# Designing an antibody Fv against a rhodanese-like domain

The target is a rhodanese-like domain-containing protein from Malacoplasma iowae.

Target sequence: MKNITWKSVLEKQNKDNVIVDIRDKETFDQLKINNDVINLNKDMIDNNQINLDKSKKYYIYCNRGMKSKEITEKLSKMGYDTSNIEGGYQEYIKNKK

Starting Fv, numbered sequentially along each chain: VH: EVKLEESGGGLVQPGGSMKLSCVASGFNFKDKDMNWVRQSPEKGLDWVAEIDEGFSIPVTHYAESVKGRFTISRDDSKNSVYLQMNNLRPEDTGIYYCTPPSMLDGYWGQGTLVTVSA VL: DVVMTQTPLSLPVSLGDQASISCRSSQSLLLDNGISILHWFLQKPGQSPKLLIYKASNRLSGVPERFSGSGSGTDFTLKISRVEAEDLGVYFCSQIFLLPPTFGGGTKLEIK

Predicted starting complex, target first:
């Protein structure tokens, strides 16, 4: 499983390097880090509504960075190019001071 | 309608054990983190434990004051969250509420009273 | 942890008075989008806490217009323009933005 820091992923973010928020929809709508982040919440995953492009790179975060490790591994086994963002949203907030 | 029903509280001696239960309805329980928060006259409201919605193994977090003594767990098939409390201390006395974190700003059940006293 | 400090701890009023309750956080609760994640609860005697105001200034559906919240970042105020008997109880501020969740010590609104 691949890991990446917030500093590195924010420098890479574009149409082919996509940040994915796996938190619930309400939390995503209120707390997403920017408008280019997409939501892939548990409900979508449980219903097999994974509308990702295997040609792109995905950087996965949750609130604390632990739950996203599991999802990163699951998506990687499905053939997606995924990395876990270390420390999740709490690390992002901490870095913004 | 969101409903949260805590149970399992009561009187217990210091050093004793107790298991709290919370049954939830009116929302998609399996997609929500769940928390225990307690209220006492001396300390007011304080957060106790969190269990995330999990994709296979739920992740847990604990307040420093309860680490190693309390265990939070969930059963999504029963819409239930649990708190196993061991080695109880008088300072654990309070009314225990379960809440989802995104709904800590919304809804609280009636709570269940835990009294730890000789 | 984020420390939430409420003042006053006790607020005696006469019915019809204006009431004002302060909440200060030890760290900013301000998001990049300008929203402060600060909530106000009322706990009436013998009841569990119930949400009144979310995200500093938004009244929950069914909360009377005499309640208003204001403030941003670290300093927040709850105002009641004309206190009624049903408003009596303990008011708490809370935050869940910077984990772990933390709560103010409460302000008891009571009759003189």
């Amino acid at each position: 499983m691949k890991n990446i820091t917030w500093k590195s992923v924010l420098e890479k973010q574009n149409k082919d390097n996509v940040i994915v928020d796996i938190r619930d929809k309400e939390t995503f709508d209120q707390l997403k880090i920017n408008n280019d982040v997409i939501n892939l919440n548990k409900d979508m995953i449980d219903n097999n509504q994974i509308n990702l492009d295997k040609s792109k790179k995905y950087y996965i975060y949750c609130n604390r960075g632990m739950k996203s490790k599991e999802i990163t591994e699951k998506l990687s086994k499905m053939g997606y190019d995924t990395s876990n963002i270390e420390g999740g949203y709490q690390e992002y907030i901490k870095n913004k001071k | 309608e969101v409903k949260l029903e805590e149970s399992g509280g009561g009187l217990v001696q210091p050093g004793g054990s107790m298991k709290l239960s919370c049954v939830a309805s009116g929302f998609n329980f399996k997609d929500k983190d769940m928390n225990w928060v307690r209220q006492s006259p001396e300390k007011g409201l304080d957060w106790v434990a969190e269990i995330d919605e999990g994709f296979s193994i739920p992740v847990t977090h604990y307040a420093e004051s309860v680490k190693g003594r309390f265990t939070i767990s969930r059963d999504d098939s029963k819409n239930s969250v649990y708190l196993q409390m061991n080695n109880l201390r008088p300072e654990d006395t309070g009314i225990y509420y379960c809440t989802p974190p995104s709904m800590l700003d919304g809804y609280w059940g009636q709570g269940t009273l835990v009294t730890v006293s000789a | 942890d984020v420390v939430m400090t409420q003042t006053p701890l006790s607020l005696p009023v006469s019915l019809g008075d204006q009431a004002s309750i302060s909440c200060r956080s030890s760290q900013s609760l301000l998001l990049d989008n300008g929203i402060s994640i600060l909530h106000w609860f009322l706990q009436k005697p013998g009841q569990s806490p119930k949400l009144l105001i979310y995200k500093a200034s938004n009244r929950l559906s069914g909360v009377p217009e005499r309640f208003s919240g204001s403030g941003s970042g670290t300093d927040f105020t709850l105002k009641i323009s004309r206190v009624e008997a049903e408003d009596l109880g303990v008011y708490f501020c809370s935050q869940i933005f910077l984990l772990p969740p933390t709560f103010g010590g409460g302000t008891k609104l009571e009759i003189k």

All structures and binding changes here are computed predictions, with no measurement to confirm them.

## CDR-H2 and the charged contacts

Step 1 combines heavy-chain E50P and F55D with light-chain D32N: probably a much worse binder. Before the swaps, E50 forms a salt bridge with target R64, D32 forms one with target K96, and F55 lies against target K42, I45, E70 and I71. The variant cannot be placed reliably, but removing two paired charges and putting an acid beside hydrophobic residues could each be costly.

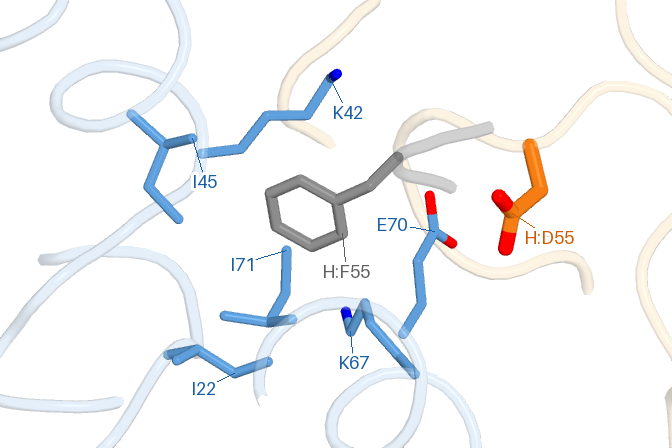
Heavy-chain F55D, overlaid on the earlier pose near target K42, I45, E70 and I71, with the old side chain gray, the new one orange and target residues blue. Only one of the repeated predictions is pictured each time, with dashes for its possible hydrogen bonds; the text goes by what most predictions agree on, which may be fewer bonds.

In step 2, light-chain K55L and F97Y yield a binder predicted to grip the target less firmly than the running best, still the starting design. K55 originally rests on target Q30, and F97 on target Y89 and I93. The new pose is too uncertain to blame either swap.

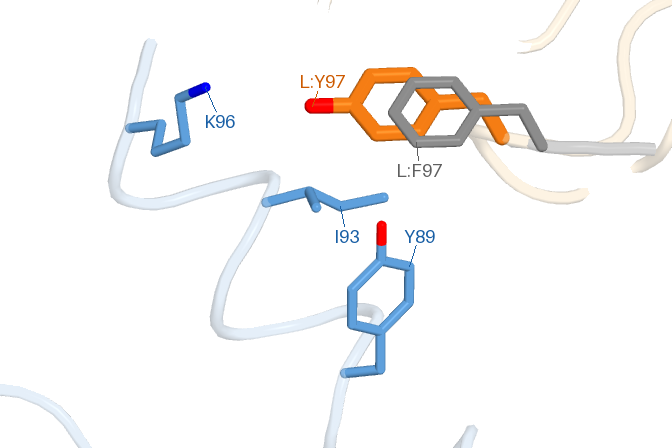
Light-chain F97Y with target Y89, I93 and K96.

Step 3 makes heavy-chain D31R, F55N, S56N and I57R, and my guess from the prediction is that they weaken binding greatly. Arginine looks sensible for D31, which sits near the acidic target D43 and D46. However, the same step replaces the F55 ring and S56, which hydrogen-bonds to target E70. No dependable pose emerges to separate these effects.

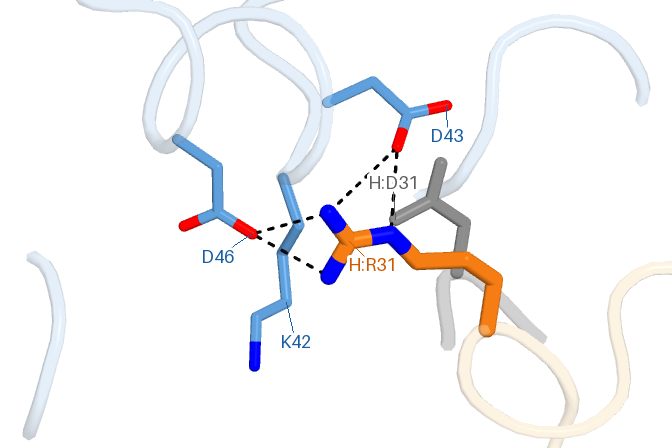
Heavy-chain D31R with target K42, D43 and D46.

Step 4, heavy-chain D52G alone, is expected to lower affinity. D52 only grazes target K67, and the variant's placement is uncertain, so contacts explain little. Glycine may loosen CDR-H2 or remove a useful attraction to nearby basic target residues.

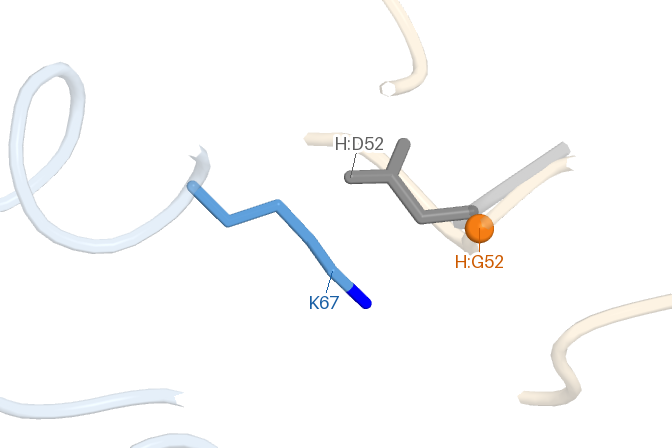
Heavy-chain D52G with target K67.

The step 5 variant, with heavy-chain G54S and F55Y and light-chain L98G and L99E, is seemingly no different as a binder when modelled with the target. Y55 keeps a ring against target K42 and I71. E99 gains a salt bridge to target R64, while G98 gives up most of the packing on target I93. Gains and losses may cancel, and none of these swaps is kept.

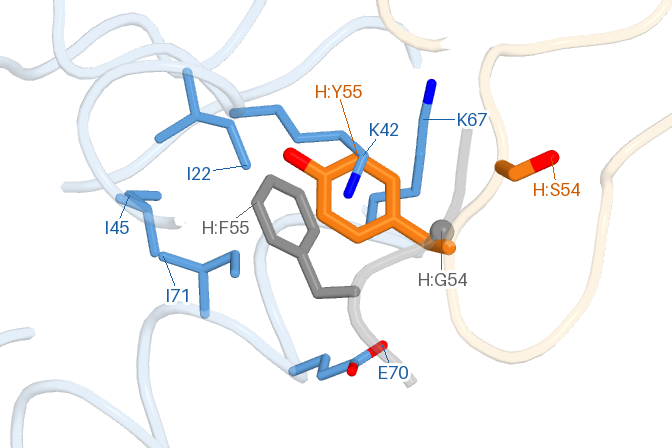
Heavy-chain F55Y and G54S with target K42, I45, K67, E70 and I71.

Step 6 brings heavy-chain D31G, E50R and E53R with light-chain D32E: probably a far worse binder. E50 and E53 normally pair with target R64 and K67, so arginines would put positive charge against positive charge. Repulsion is a plausible cause, though no trustworthy pose shows it.

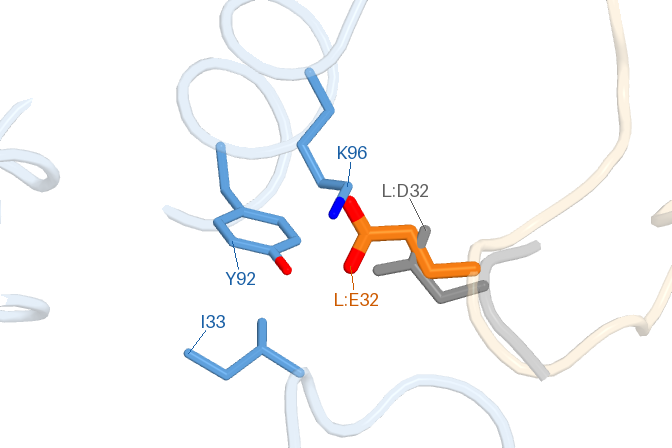
Light-chain D32E, overlaid on the earlier pose, with target I33, Y92 and K96.

## The light-chain loops around target I93

In step 7, heavy-chain D105K and light-chain F97M yield a binder predicted to grip more firmly, and it becomes the running best. In CDR-L3, M97 keeps the packing on target I93 and the backbone hydrogen bond to target Q90, but lets go of target Y89. Position 105, in CDR-H3, makes no lasting contact with either side chain, though its neighbor L104 now meets target Q30. Neither swap can be credited alone.

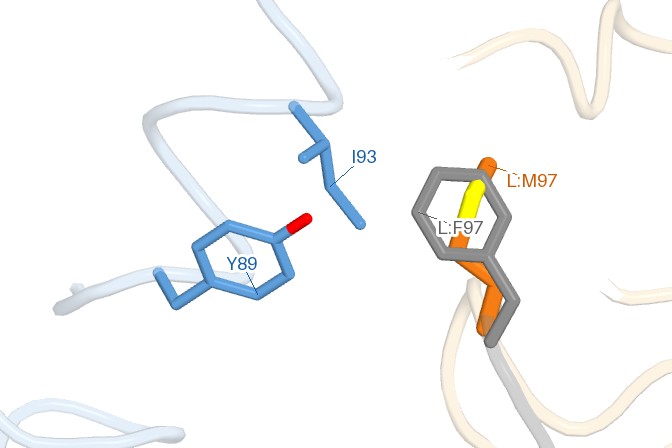
Light-chain F97M with target Y89 and I93.

Step 8 tries light-chain S28N and L31F in CDR-L1, and my guess from the model is that binding is unchanged. F31 settles on target I93, which the leucine only brushed, while N28 loses a faint contact with target K97. Neither is carried forward.

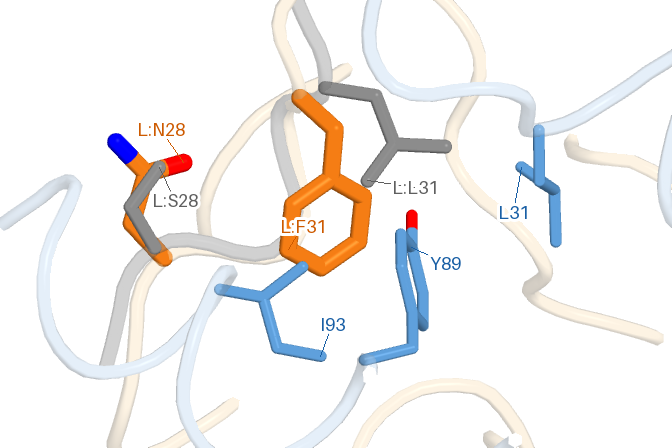
Light-chain L31F and S28N with target L31, Y89 and I93.

Step 9, light-chain M97L, is expected to raise affinity and gives a new running best. Where methionine packs only against target I93, leucine also reaches target L31 and Y89, with the backbone bond to target Q90 intact. Its branched shape seems to fill this hydrophobic patch more completely.

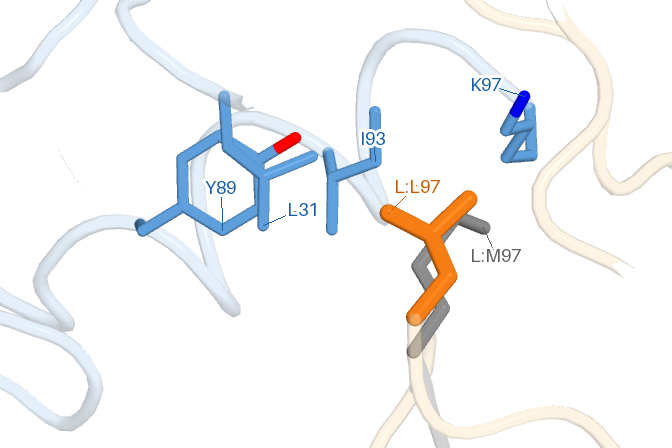
Light-chain M97L with target L31, Y89 and I93.

The step 10 variant, light-chain L29Q, is modelled as about equal to the running best and is set aside. Both side chains merely skim target K97, which suggests that this edge position contributes little.

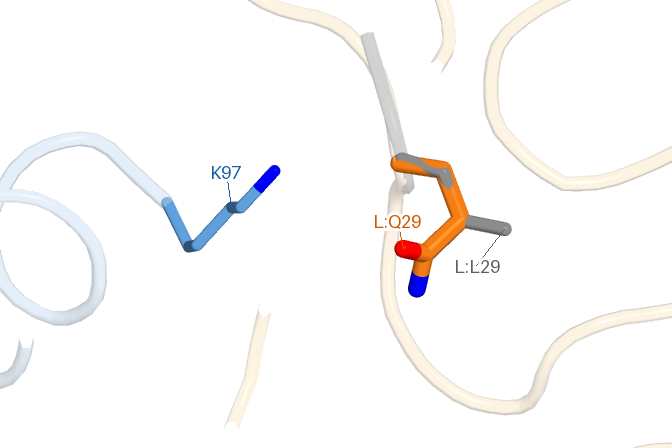
Light-chain L29Q with target K97.

Step 11 is light-chain L98Y: probably a better binder, and the new running best. Tyrosine packs on target I93 just as leucine does, but nearby, light-chain L31 now meets target L31 and light-chain L99 meets target N63. The broader ring may help seat the light-chain loops.

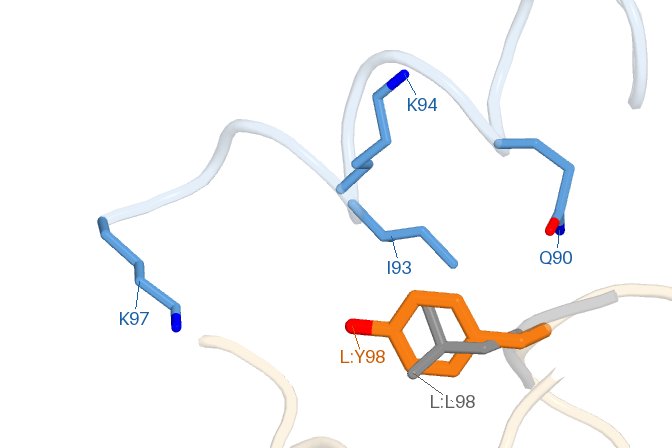
Light-chain L98Y with target Q90, I93, K94 and K97.

In step 12, light-chain L97M yields a binder predicted to grip less firmly, so leucine stays. Methionine retains target I93 but loses the packing on target L31 and Y89, and its backbone hydrogen bond moves from target Q90 to Y89. This mirrors step 9 and supports the same reading.

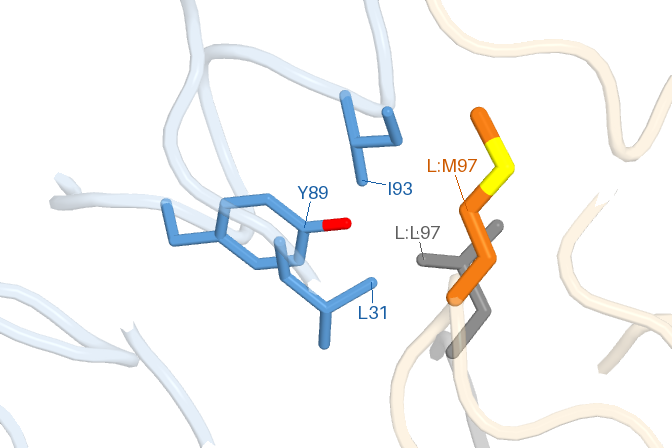
Light-chain L97M with target L31, Y89 and I93.

## The rim near target Q30 and K96

Step 13 joins heavy-chain F55Y with light-chain I35F and L97M, and my guess from the prediction is that they strengthen binding. All three enter the running best. F35 packs on target Q30, where isoleucine had no stable contact, and light-chain N33 gains hydrogen bonds to the backbone of target Q30 and K32. Y55 trades target I22 and I45 for E70. Since L97M alone is unfavorable in step 12, the benefit probably comes from one or both of its companions.

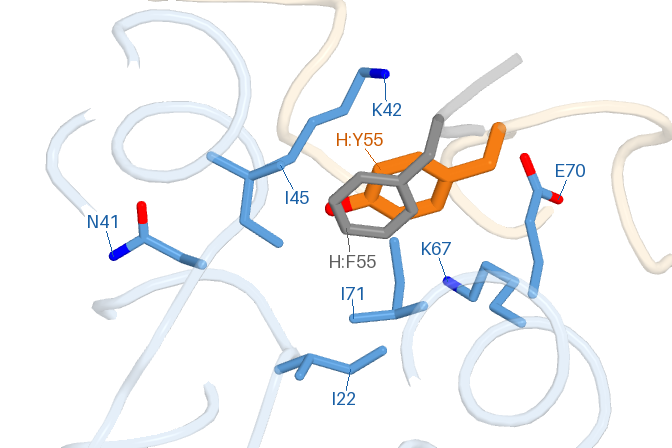
Heavy-chain F55Y with target I22, K42, I45, K67, E70 and I71.

Step 14, heavy-chain P101A and L104I with light-chain D32N and L99M, is expected to raise affinity, and all four are kept. M99 lies against target Q90, which leucine was by now only grazing. I104 preserves the packing on target E26 and Q30, and position 101 stays out of steady contact. N32 keeps the hydrogen bond to target Y92 but loses the salt bridge to target K96, which light-chain L30 now binds through its backbone. That bridge appears dispensable here, although no swap is isolated.

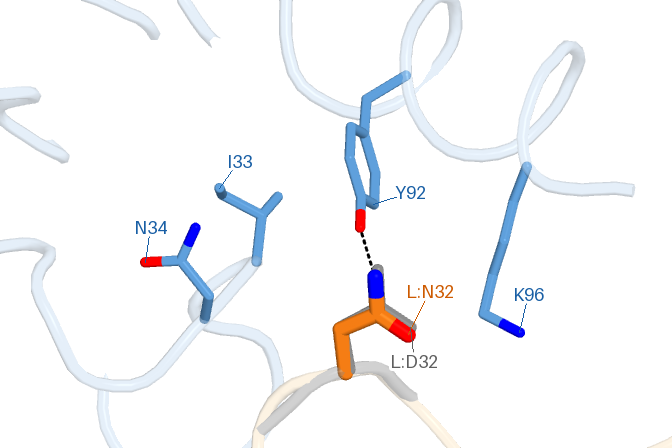
Light-chain D32N with target I33, N34, Y92 and K96.

The step 15 variant, light-chain Y98L, is seemingly a much weaker binder in the model and is dropped. Either residue packs on target I93, so the local contact does not explain the difference. Farther away, heavy-chain D52 loses a salt bridge to target R64, and heavy-chain S102 its backbone bond to target Q30. As in step 11, the ring may influence how the whole Fv sits.

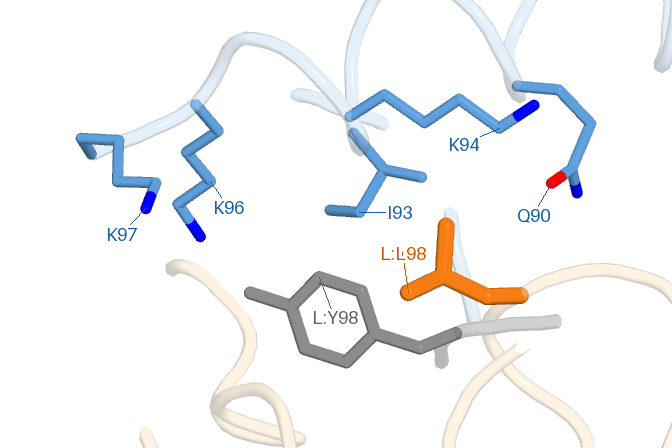
Light-chain Y98L with target Q90, I93, K94 and K96.

## Contacts with target R64 and L31

Step 16 is heavy-chain D52E: probably a neutral change, and it is not kept. The longer acid preserves the salt bridge to target R64 and adds a hydrogen bond to target N63, while heavy-chain S56 loses its backbone bond to target E70. Together with step 4, this suggests that either acid serves here.

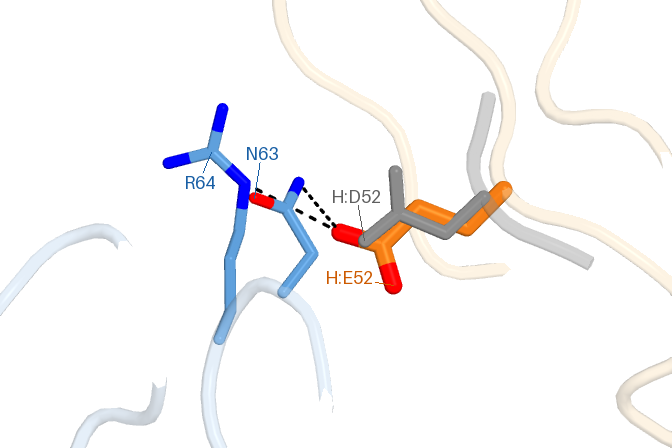
Heavy-chain D52E with target N63 and R64.

In step 17, light-chain L31Y yields a binder predicted to grip far less firmly than the running best. Leucine packs on target L31 and K96. Tyrosine leaves K96, reaches target Y89 and I93, and hydrogen-bonds to the backbone of target L31 and K32. Meanwhile, light-chain N33 loses its hold on target K32 and N34. Phenylalanine is tolerated in step 8, so the hydroxyl, or the changed surroundings of the loop, may account for the penalty.

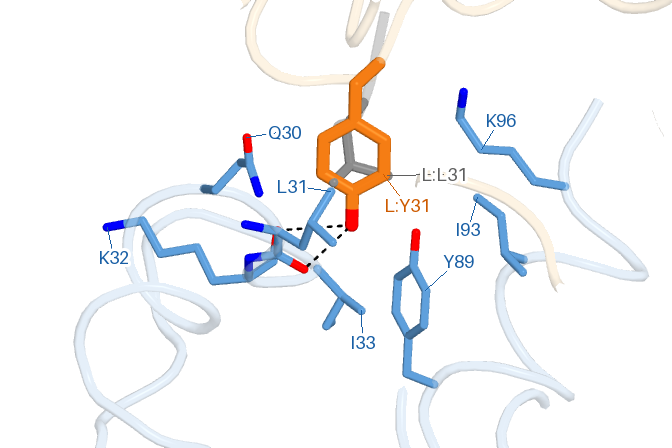
Light-chain L31Y with target L31, K32, Y89, I93 and K96.

## What this target wants

The overall best is the step 14 design, predicted to bind far better than the start, with a confidently modelled interface. It carries heavy-chain F55Y, P101A, L104I and D105K, and light-chain D32N, I35F, F97M, L98Y and L99M.

Final sequence: VH: EVKLEESGGGLVQPGGSMKLSCVASGFNFKDKDMNWVRQSPEKGLDWVAEIDEGYSIPVTHYAESVKGRFTISRDDSKNSVYLQMNNLRPEDTGIYYCTPASMIKGYWGQGTLVTVSA VL: DVVMTQTPLSLPVSLGDQASISCRSSQSLLLNNGFSILHWFLQKPGQSPKLLIYKASNRLSGVPERFSGSGSGTDFTLKISRVEAEDLGVYFCSQIMYMPPTFGGGTKLEIK

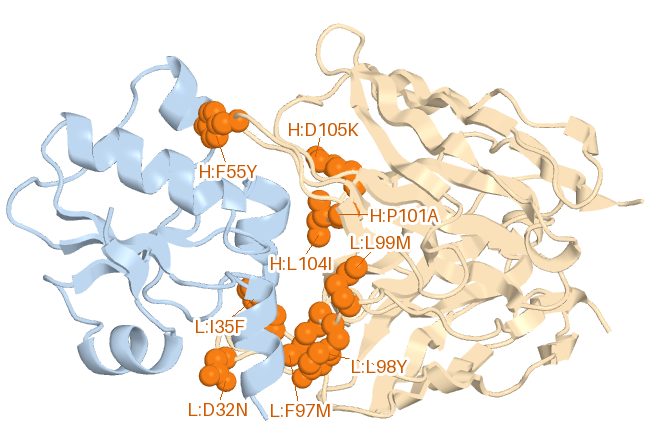
The final complex, with the target pale blue, the binder pale orange and side chains that differ from the start as orange spheres.

On the heavy chain, the predictions favor acids at 50, 52 and 53, facing target R64 and K67. They also favor keeping an aromatic ring at 55 against target I71 and serine at 56 beside target E70, though these positions change only alongside others.

On the light chain, they favor hydrophobic cover for target I93. Tyrosine at 98 has the clearest support, and leucine at 97 beats methionine in both direct comparisons, even though the best design carries methionine. Leucine at 31, asparagine at 33 and phenylalanine at 35 complete the modelled contacts around target Q30, L31 and K32.

The predictions argue against glycine at heavy-chain 52, tyrosine at light-chain 31 and a return to leucine at light-chain 98. Less certainly, they discourage arginines opposite target R64 and K67, and small polar replacements for the heavy-chain 55 ring.